Shaping a minibinder against a bacterial nucleoside deaminase

This site on a bacterial nucleoside deaminase posed a mixed chemical problem. Aromatic and aliphatic side chains lay beside acidic ones and an accessible stretch of strand backbone, so a binder had to cover greasy surface while supplying partners for polar groups. All structures and effects described here were computed, not measured in experiments.

Target sequence: MSNSHQIFIEQTIELANQAKVNGNHPFGALLVWDGEVVLTAVNTVNTQNDITHHAELNLISAASRQFSSDELAEMTLYTSTEPCAMCAGAIYWSGIRKVVYGCSANTLGRIAGDSLMIPCREVLVHGAEPTDVIGPLLESEAEKVHHGFW

Starting minibinder, 69 residues: DKKLSAREILDGVRAFVRENGLSPEAATFLNTAFFADDGGAEIIFEHAMSTASPEEREAFERLREILRR

The predicted pose of the binder on its target:
């Protein structure tokens, strides 16, 4: 596991903490191209009053306006917690094919009692093109933002 | 007058950061300022600024003002 994956996951955890401080759910995500962070996003479900405003969806919505699918296919999406089924679908449609996550959906489900507990790999396996998914990574750190929140 | 490609922006930011001795977090701030309309990059940037030299902070603030045009 490369040191750079750990650095970027740590940054998503910081973004997740900031989302929590701002009154949203504790989720953060970012997009890396050629080793550089080019976009970041956080959960804005509460502040934007929109249940779809997950960190990954916000990220992909912004990214699709700025980058072609060919460019996105060169990038890696990092997220503090495993994408849900909605966000996994958005990832696939965007053209992003490399995903790294911190806290697993299974671990989140044990903490939060989340009812939509399908691993993102099980969604992405149905794509015509394979998606490279790495995770959990730094899970003991990544899960901490969820403790006491739910 | 010619619009820069996303790759040209990425490479230009990288060169700018290197030429000015700025931190890697400055590259994040600059990239996200060119590519996005969200506020997440400022969170990362403010963390980096907490350890920046006075000269580095001044350069960042001038660039931040230019980018907000």
């Amino acid at each position: 596991m490369s040191n750079s994956h750990q650095i970027f996951i740590e940054q998503t955890i910081e973004l997740a903490n900031q989302a929590k401080v701002n009154g949203n759910h504790p989720f953060g995500a970012l997009l890396v191209w050629d080793g550089e962070v080019v976009l970041t996003a956080v959960n804005t479900v509460n502040t934007q009053n929109d249940i779809t405003h997950h960190a990954e969806l916000n990220l992909i919505s912004a990214a699709s306006r700025q980058f072609s699918s060919d460019e996105l296919a060169e990038m890696t999406l990092y997220t503090s917690t495993e994408p849900c089924a909605m966000c996994a679908g958005a990832i696939y449609w965007s053209g992003i094919r490399k995903v790294v996550y911190g806290c697993s959906a299974n671990t989140l489900g044990r903490i939060a009692g989340d009812s939509l507990m399908i691993p993102c790999r099980e969604v992405l396996v149905h794509g015509a093109e394979p998606t490279d998914v790495i995770g959990p990574l730094l899970e003991s750190e990544a899960e901490k933002v969820h403790h006491g929140f739910w | 007058d010619k619009k820069l490609s996303a790759r040209e922006i990425l490479d230009g930011v990288r060169a700018f950061v290197r030429e000015n001795g700025l931190s890697p977090e400055a590259a994040t701030f600059l990239n996200t300022a060119f590519f996005a309309d969200d506020g997440g990059a400022e969170i990362i940037f403010e963390h980096a600024m907490s350890t920046a030299s006075p000269e580095e902070r001044e350069a960042f603030e001038r660039l931040r003002e230019i980018l907000r045009r």

On the binder's first helix, Ala6, Arg7 and Leu10 gathered around target Trp33. Binder Arg7 formed salt bridges with target Asp34 and Glu74, and binder Arg14 with target Asp34 and Glu36. On the second helix, Thr28, Asn31, Thr32 and Phe35 followed the target strand from Val37 to Leu39. Each round made substitutions in the current lead, initially this starting binder.

Round 1 combined Ala6Glu, Arg14His and Thr32Arg, and predicted affinity turned out much lower. The variant could not be placed reliably on the target. Histidine probably lacked the reach and charge to replace arginine's salt bridges, while the other substitutions put charges where the binder had touched target Trp33, Phe67 and Leu39.

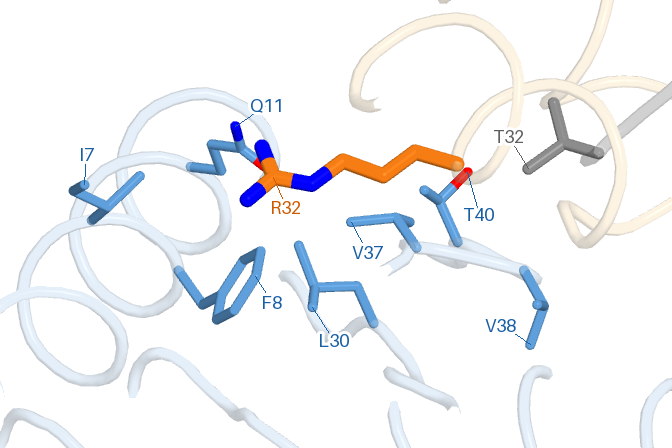
Thr32Arg is overlaid on the earlier pose near target Val37, Val38 and Thr40, with the old side chain gray, the new one orange and target residues blue. Only one of the repeated predictions is pictured each time, with dashes for its possible hydrogen bonds; only those that persist from model to model count as bonds in the text.

In round 2, the modelled outcome of Arg7Gln, Phe35Ile and Ile43Leu was a large loss of binding. No dependable complex emerged. Neutral glutamine could not keep the salt bridges of binder Arg7, and branched isoleucine may have fitted poorly where phenylalanine had met target Val38, Leu39 and Phe67. Binder Ile43 had no lasting contact to lose.

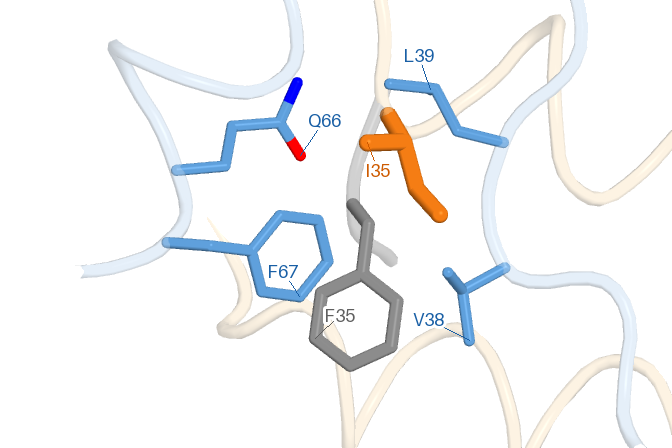
Phe35Ile is shown with target Val38, Leu39, Gln66 and Phe67.

Round 3 tried Arg14Ile and Ala36Val; binding dropped sharply in the model, leaving the binder's placement uncertain. Binder Ala36 had only grazed target Leu39, whereas Arg14 had paired with target Asp34 and Glu36 and hydrogen-bonded to the Asp34 backbone. Isoleucine could do neither, a plausible source of the loss.

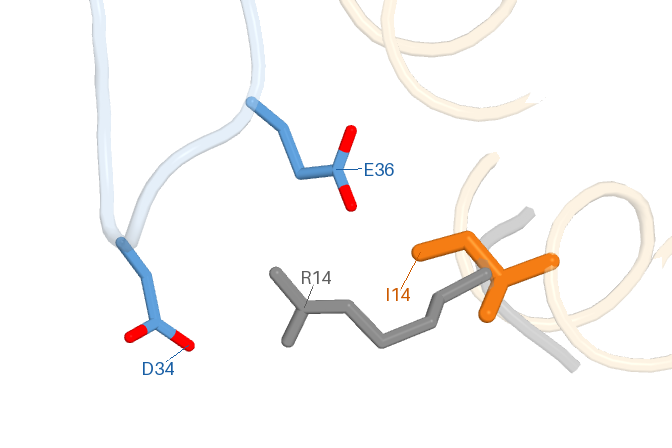
Arg14Ile is overlaid on the earlier pose beside target Asp34 and Glu36.

The Ala6Tyr and Asp38Asn variant of round 4 was predicted to be a far weaker binder than the current lead. It had no well-defined binding mode. Tyrosine may have been too large for the space alanine occupied against target Trp33 and Phe67. Binder Asp38 had made no consistent contact, and the effect of replacing it could not be separated.

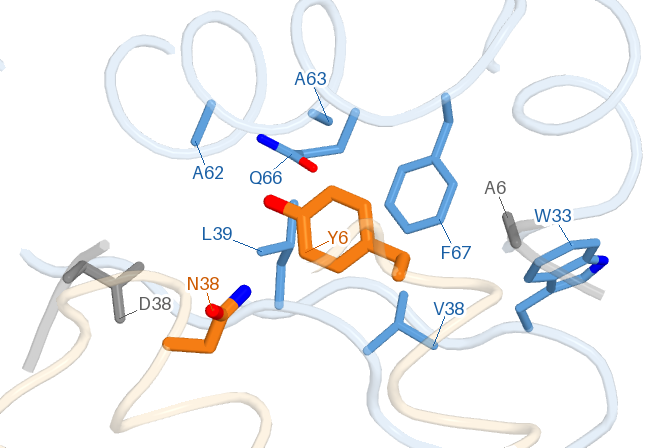
Ala6Tyr and Asp38Asn are overlaid on the earlier pose near target Trp33, Gln66 and Phe67.

Computed affinity following Arg7Lys and Leu10Trp, in round 5, turned out much lower, with no trustworthy structure to inspect. Lysine kept the positive charge but lacked arginine's flat guanidinium group, which suits both aromatic rings and carboxylates. Tryptophan may have crowded the spot where leucine had rested against target Trp33 and Glu36.

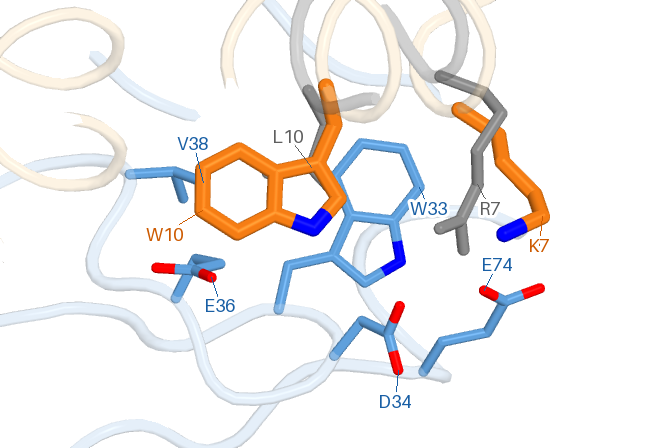
Leu10Trp and Arg7Lys are overlaid on the earlier pose near target Trp33, Asp34 and Glu36.

For round 6, the outcome of Thr28Val, Phe35Tyr and Ile43Thr was a large predicted loss of binding. The binder's position was unresolved. The substitutions removed a hydroxyl beside target Val37 and added one near target Val38, Leu39 and Phe67, where the longer, more polar ring may have been hard to accommodate.

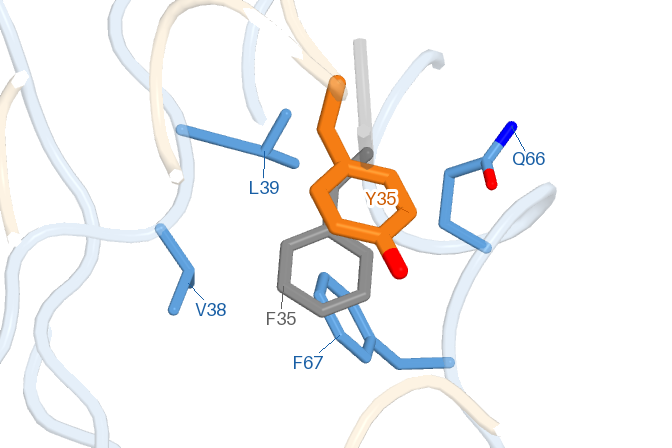
Phe35Tyr is overlaid on the earlier pose among target Val38, Leu39 and Phe67.

Round 7 tried Phe35Ser and Gly40Ala; modelled binding dropped, and no convincing pose was found. Serine probably left bare the hydrophobic patch that phenylalanine had covered. Binder Gly40 sat in a loop without a regular target partner, though alanine could have restricted that loop's shape. The starting design remained the current lead.

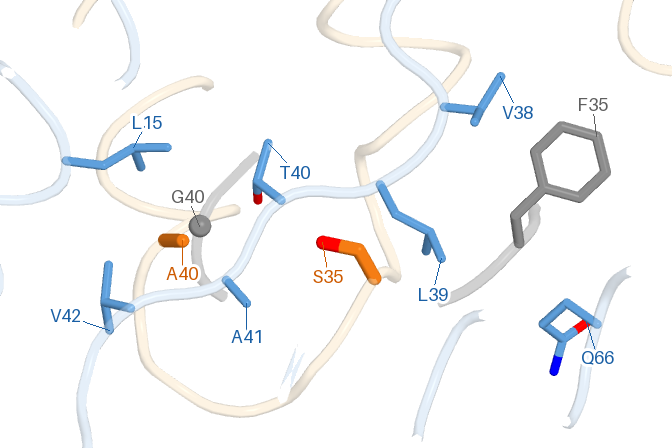
Phe35Ser and Gly40Ala are overlaid on the earlier pose along target Val38 to Val42.

In round 8, the Ala6Glu, Arg14Asn and Gly40Glu variant was a much weaker predicted binder than the current lead. Its arrangement on the target was unclear. Adding carboxylates while removing an arginine probably disfavored an approach to target Asp34 and Glu36, and short, neutral asparagine could not replace the salt bridges there.

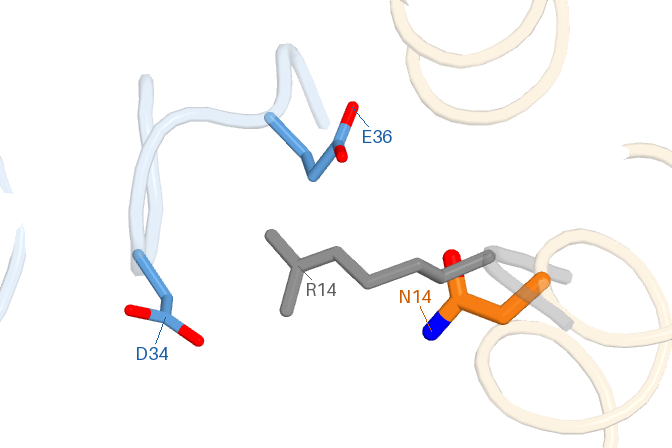
Arg14Asn is overlaid on the earlier pose beside target Asp34 and Glu36.

Predicted affinity following Ala27Ser and Glu42Pro, in round 9, turned out higher, and this variant became the current lead. Binder Ser27 only brushed target Glu36, as alanine had, and position 42 in the third helix remained without a steady partner, so their own contacts did not explain the gain. Elsewhere, binder Asp37 gained a salt bridge to target Arg65. That may have outweighed binder Asp11 approaching the like-charged target Asp34, and binder Asn31 losing its hydrogen bond to the target Val37 backbone.

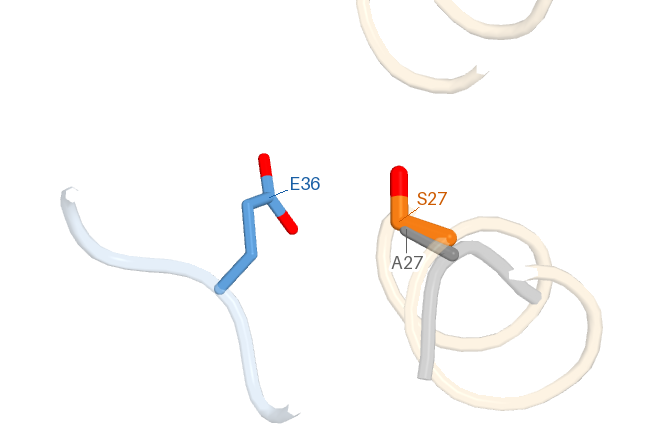
Ala27Ser is shown beside target Glu36.

In round 10, the computed outcome of Arg7Lys, Leu10Tyr and Phe35Glu was a large loss of binding, without a credible pose. As in round 5, lysine and a bulky aromatic replaced residues lying against target Trp33. Glutamate also put a charge where phenylalanine had touched target Val38 and Phe67, probably a costly place to shed water.

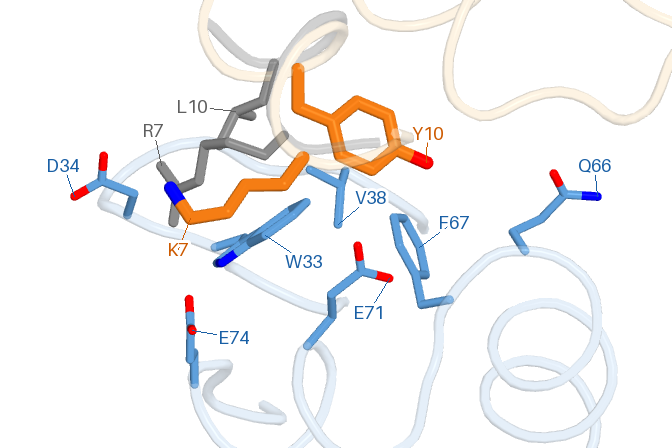
Leu10Tyr and Arg7Lys are overlaid on the earlier pose near target Trp33, Asp34 and Glu74.

Round 11 tried Glu25Ser, Phe35Met and Asp38Asn; binding rose greatly in the model, and all were carried forward. Binder Met35 kept the contacts with target Val38 and Phe67 and also reached Gln66. Binder Asn38 hydrogen-bonded to that glutamine, where aspartate had found no partner, while Ser25 stayed out of contact.

The pose shifted as well. The backbone of binder Gly39 gained hydrogen bonds to target Arg65 and Gln66, and binder Asn31 recovered its bond to target Val37. Binder Asp11 no longer lay close to target Asp34, although binder Arg7 lost its bridge to target Glu74. Flexible methionine and a hydrogen-donating amide may together have allowed a closer fit, but neither was tested alone.

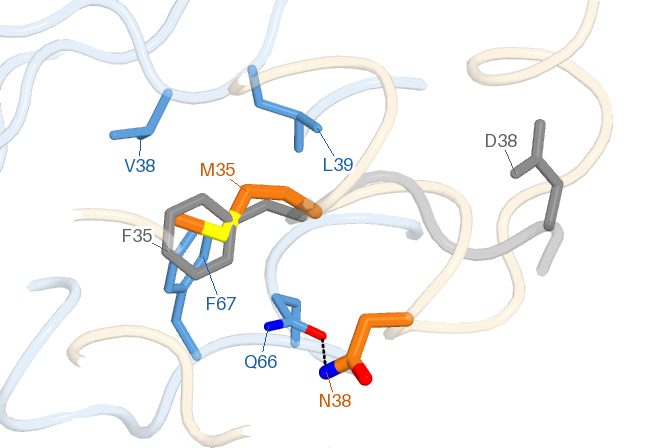
Phe35Met and Asp38Asn are shown with target Val38, Gln66 and Phe67.

The Arg7Tyr, Ser27His and Gly40Trp variant of round 12 was predicted to bind far more weakly than the current lead. It could not be positioned with confidence. In the current lead, Ser27 now hydrogen-bonded to target Glu36 and the Gly40 backbone to target Arg65. Large rings may have disrupted both, while tyrosine could not form a salt bridge with target Asp34.

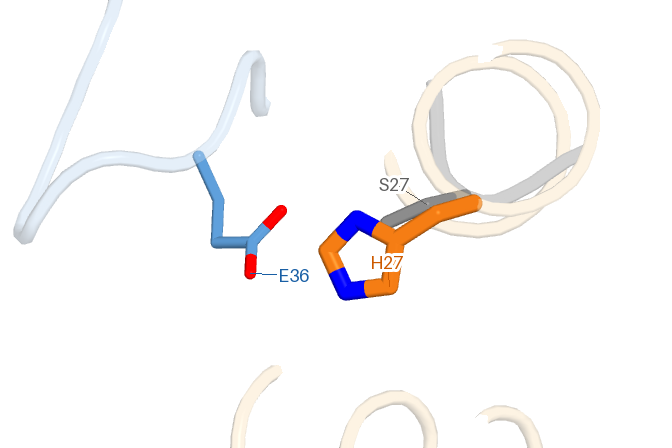
Ser27His is overlaid on the earlier pose beside target Glu36.

Modelled affinity following Glu56Gln and Glu65Asp, in round 13, turned out higher, and both entered the current lead. These positions lay on the binder's fourth helix, with no persistent target contact before or after. Binder Ile44 gained a contact with target Leu39, but how the substitutions might have caused this was unclear.

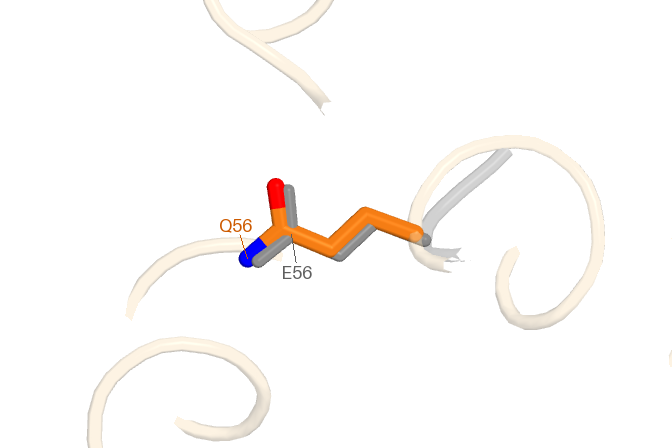
Glu56Gln is shown with no target residue near enough to draw.

In round 14, the outcome of Arg7Asn, Ile43Lys and Ile44Leu was a large loss of predicted binding, with no reliable complex. The binder's third helix had by now joined the interface, Ile43 against target Gln48 and Ile44 against target Leu39 and Ala41. Altered charge and branching may have spoiled that fit, though losing arginine's salt bridge to target Asp34 could also have been responsible.

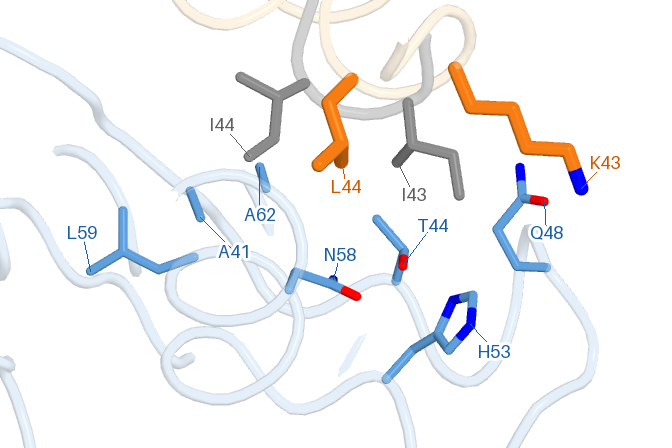
Ile44Leu and Ile43Lys are overlaid on the earlier pose near target Ala41, Gln48 and Leu59.

Round 15 tried Ile9Lys and Ala41Gln; computed binding dropped steeply. Local contacts offered little explanation, since binder position 9 still skimmed target Gln66 and position 41 still rested on target Ala62. However, binder Ala6 lost target Trp33, Leu10 traded target Glu36 for Val38, and Arg14 lost its bond to the target Asp34 backbone, suggesting that the first helix had slipped.

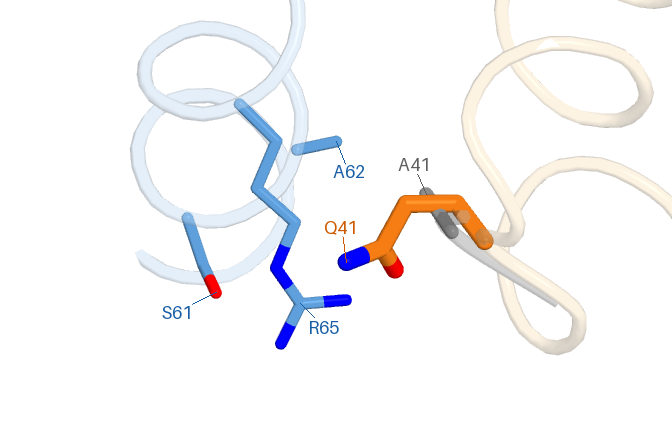
Ala41Gln is shown with target Ser61, Ala62 and Arg65.

In round 16, the Ser27Val and Ala36Leu variant was a much weaker modelled binder than the current lead. Valine touched target Glu36 without serine's hydrogen bond, and leucine pressed against target Leu39, which alanine had scarcely reached. Binder Asn31 and Thr32 gained hydrogen bonds to target Glu36 and Thr40, respectively, but the first helix lost the same contacts as in round 15. Extra bulk on one helix may have unseated its neighbor.

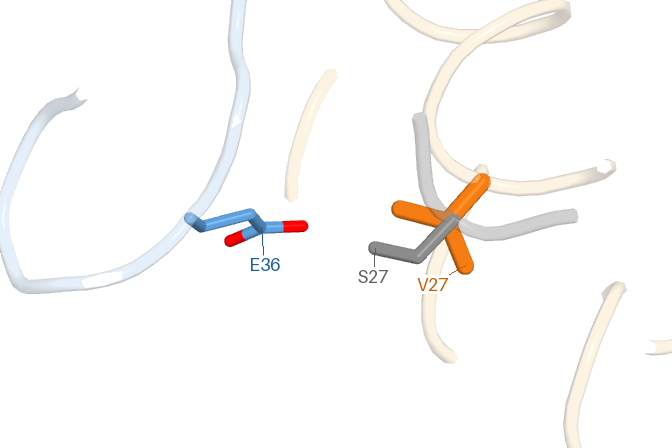
Ser27Val is shown beside target Glu36.

Predicted affinity following Ala6Val, Met35Ser and Ala36Gly, in round 17, turned out much lower. Valine kept alanine's contacts and added target Gln66, which glycine only grazed. Binder Ser35 made a backbone hydrogen bond to that glutamine but gave up methionine's packing against target Val38 and Phe67. Binder Arg7 also lost hold of target Trp33 and Asp34, and the new contacts apparently could not compensate.

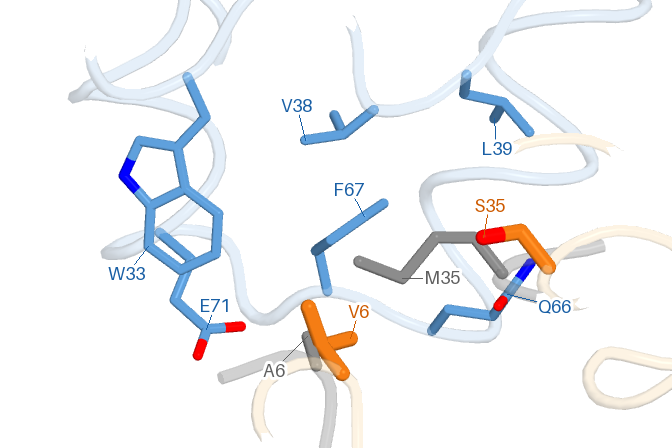
Ala6Val and Met35Ser are shown with target Trp33, Val38, Gln66 and Phe67.

The best design overall came from round 13 and was predicted to bind far better than the start. It carried Glu25Ser, Ala27Ser, Phe35Met, Asp38Asn, Glu42Pro, Glu56Gln and Glu65Asp.

Final sequence: DKKLSAREILDGVRAFVRENGLSPSASTFLNTAFMADNGGAPIIFEHAMSTASPEQREAFERLRDILRR

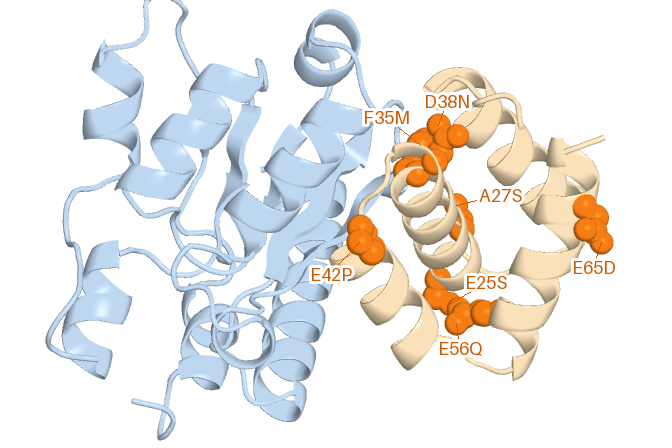
The final complex is shown with the target pale blue, the binder pale orange and side chains that differ from the start as orange spheres.

The predictions favored a first helix with small Ala6 against target Trp33 and Phe67, aliphatic Leu10 beside it, and arginines at 7 and 14 facing the acidic patch of target Asp34 and Glu36. On the second helix, they favored compact polar residues along the target strand: Ser27 bonding to target Glu36, Thr28 against target Val37, and Asn31 and Thr32 bonding to the target backbone. Binder position 35 did best with flexible, hydrophobic methionine against target Val38 and Phe67, accompanied by Asn38 bonding to target Gln66. Beyond these, binder Gly39 and Gly40 offered their backbones to target Arg65, Ile44 covered target Leu39 and Ala41, and His47 bonded to target Gln18 and Asn22.

The predictions disfavored variants that replaced either arginine, put bulk or charge at binder position 6, placed aromatics at 10, made 35 small or charged, or put larger side chains in place of Ser27, Ala36 or Gly40. Because substitutions always came in groups, each of these preferences remained an inference. Together they favored extending the interface toward target Arg65 and Gln66 while keeping the first helix seated on target Trp33, Asp34 and Glu36.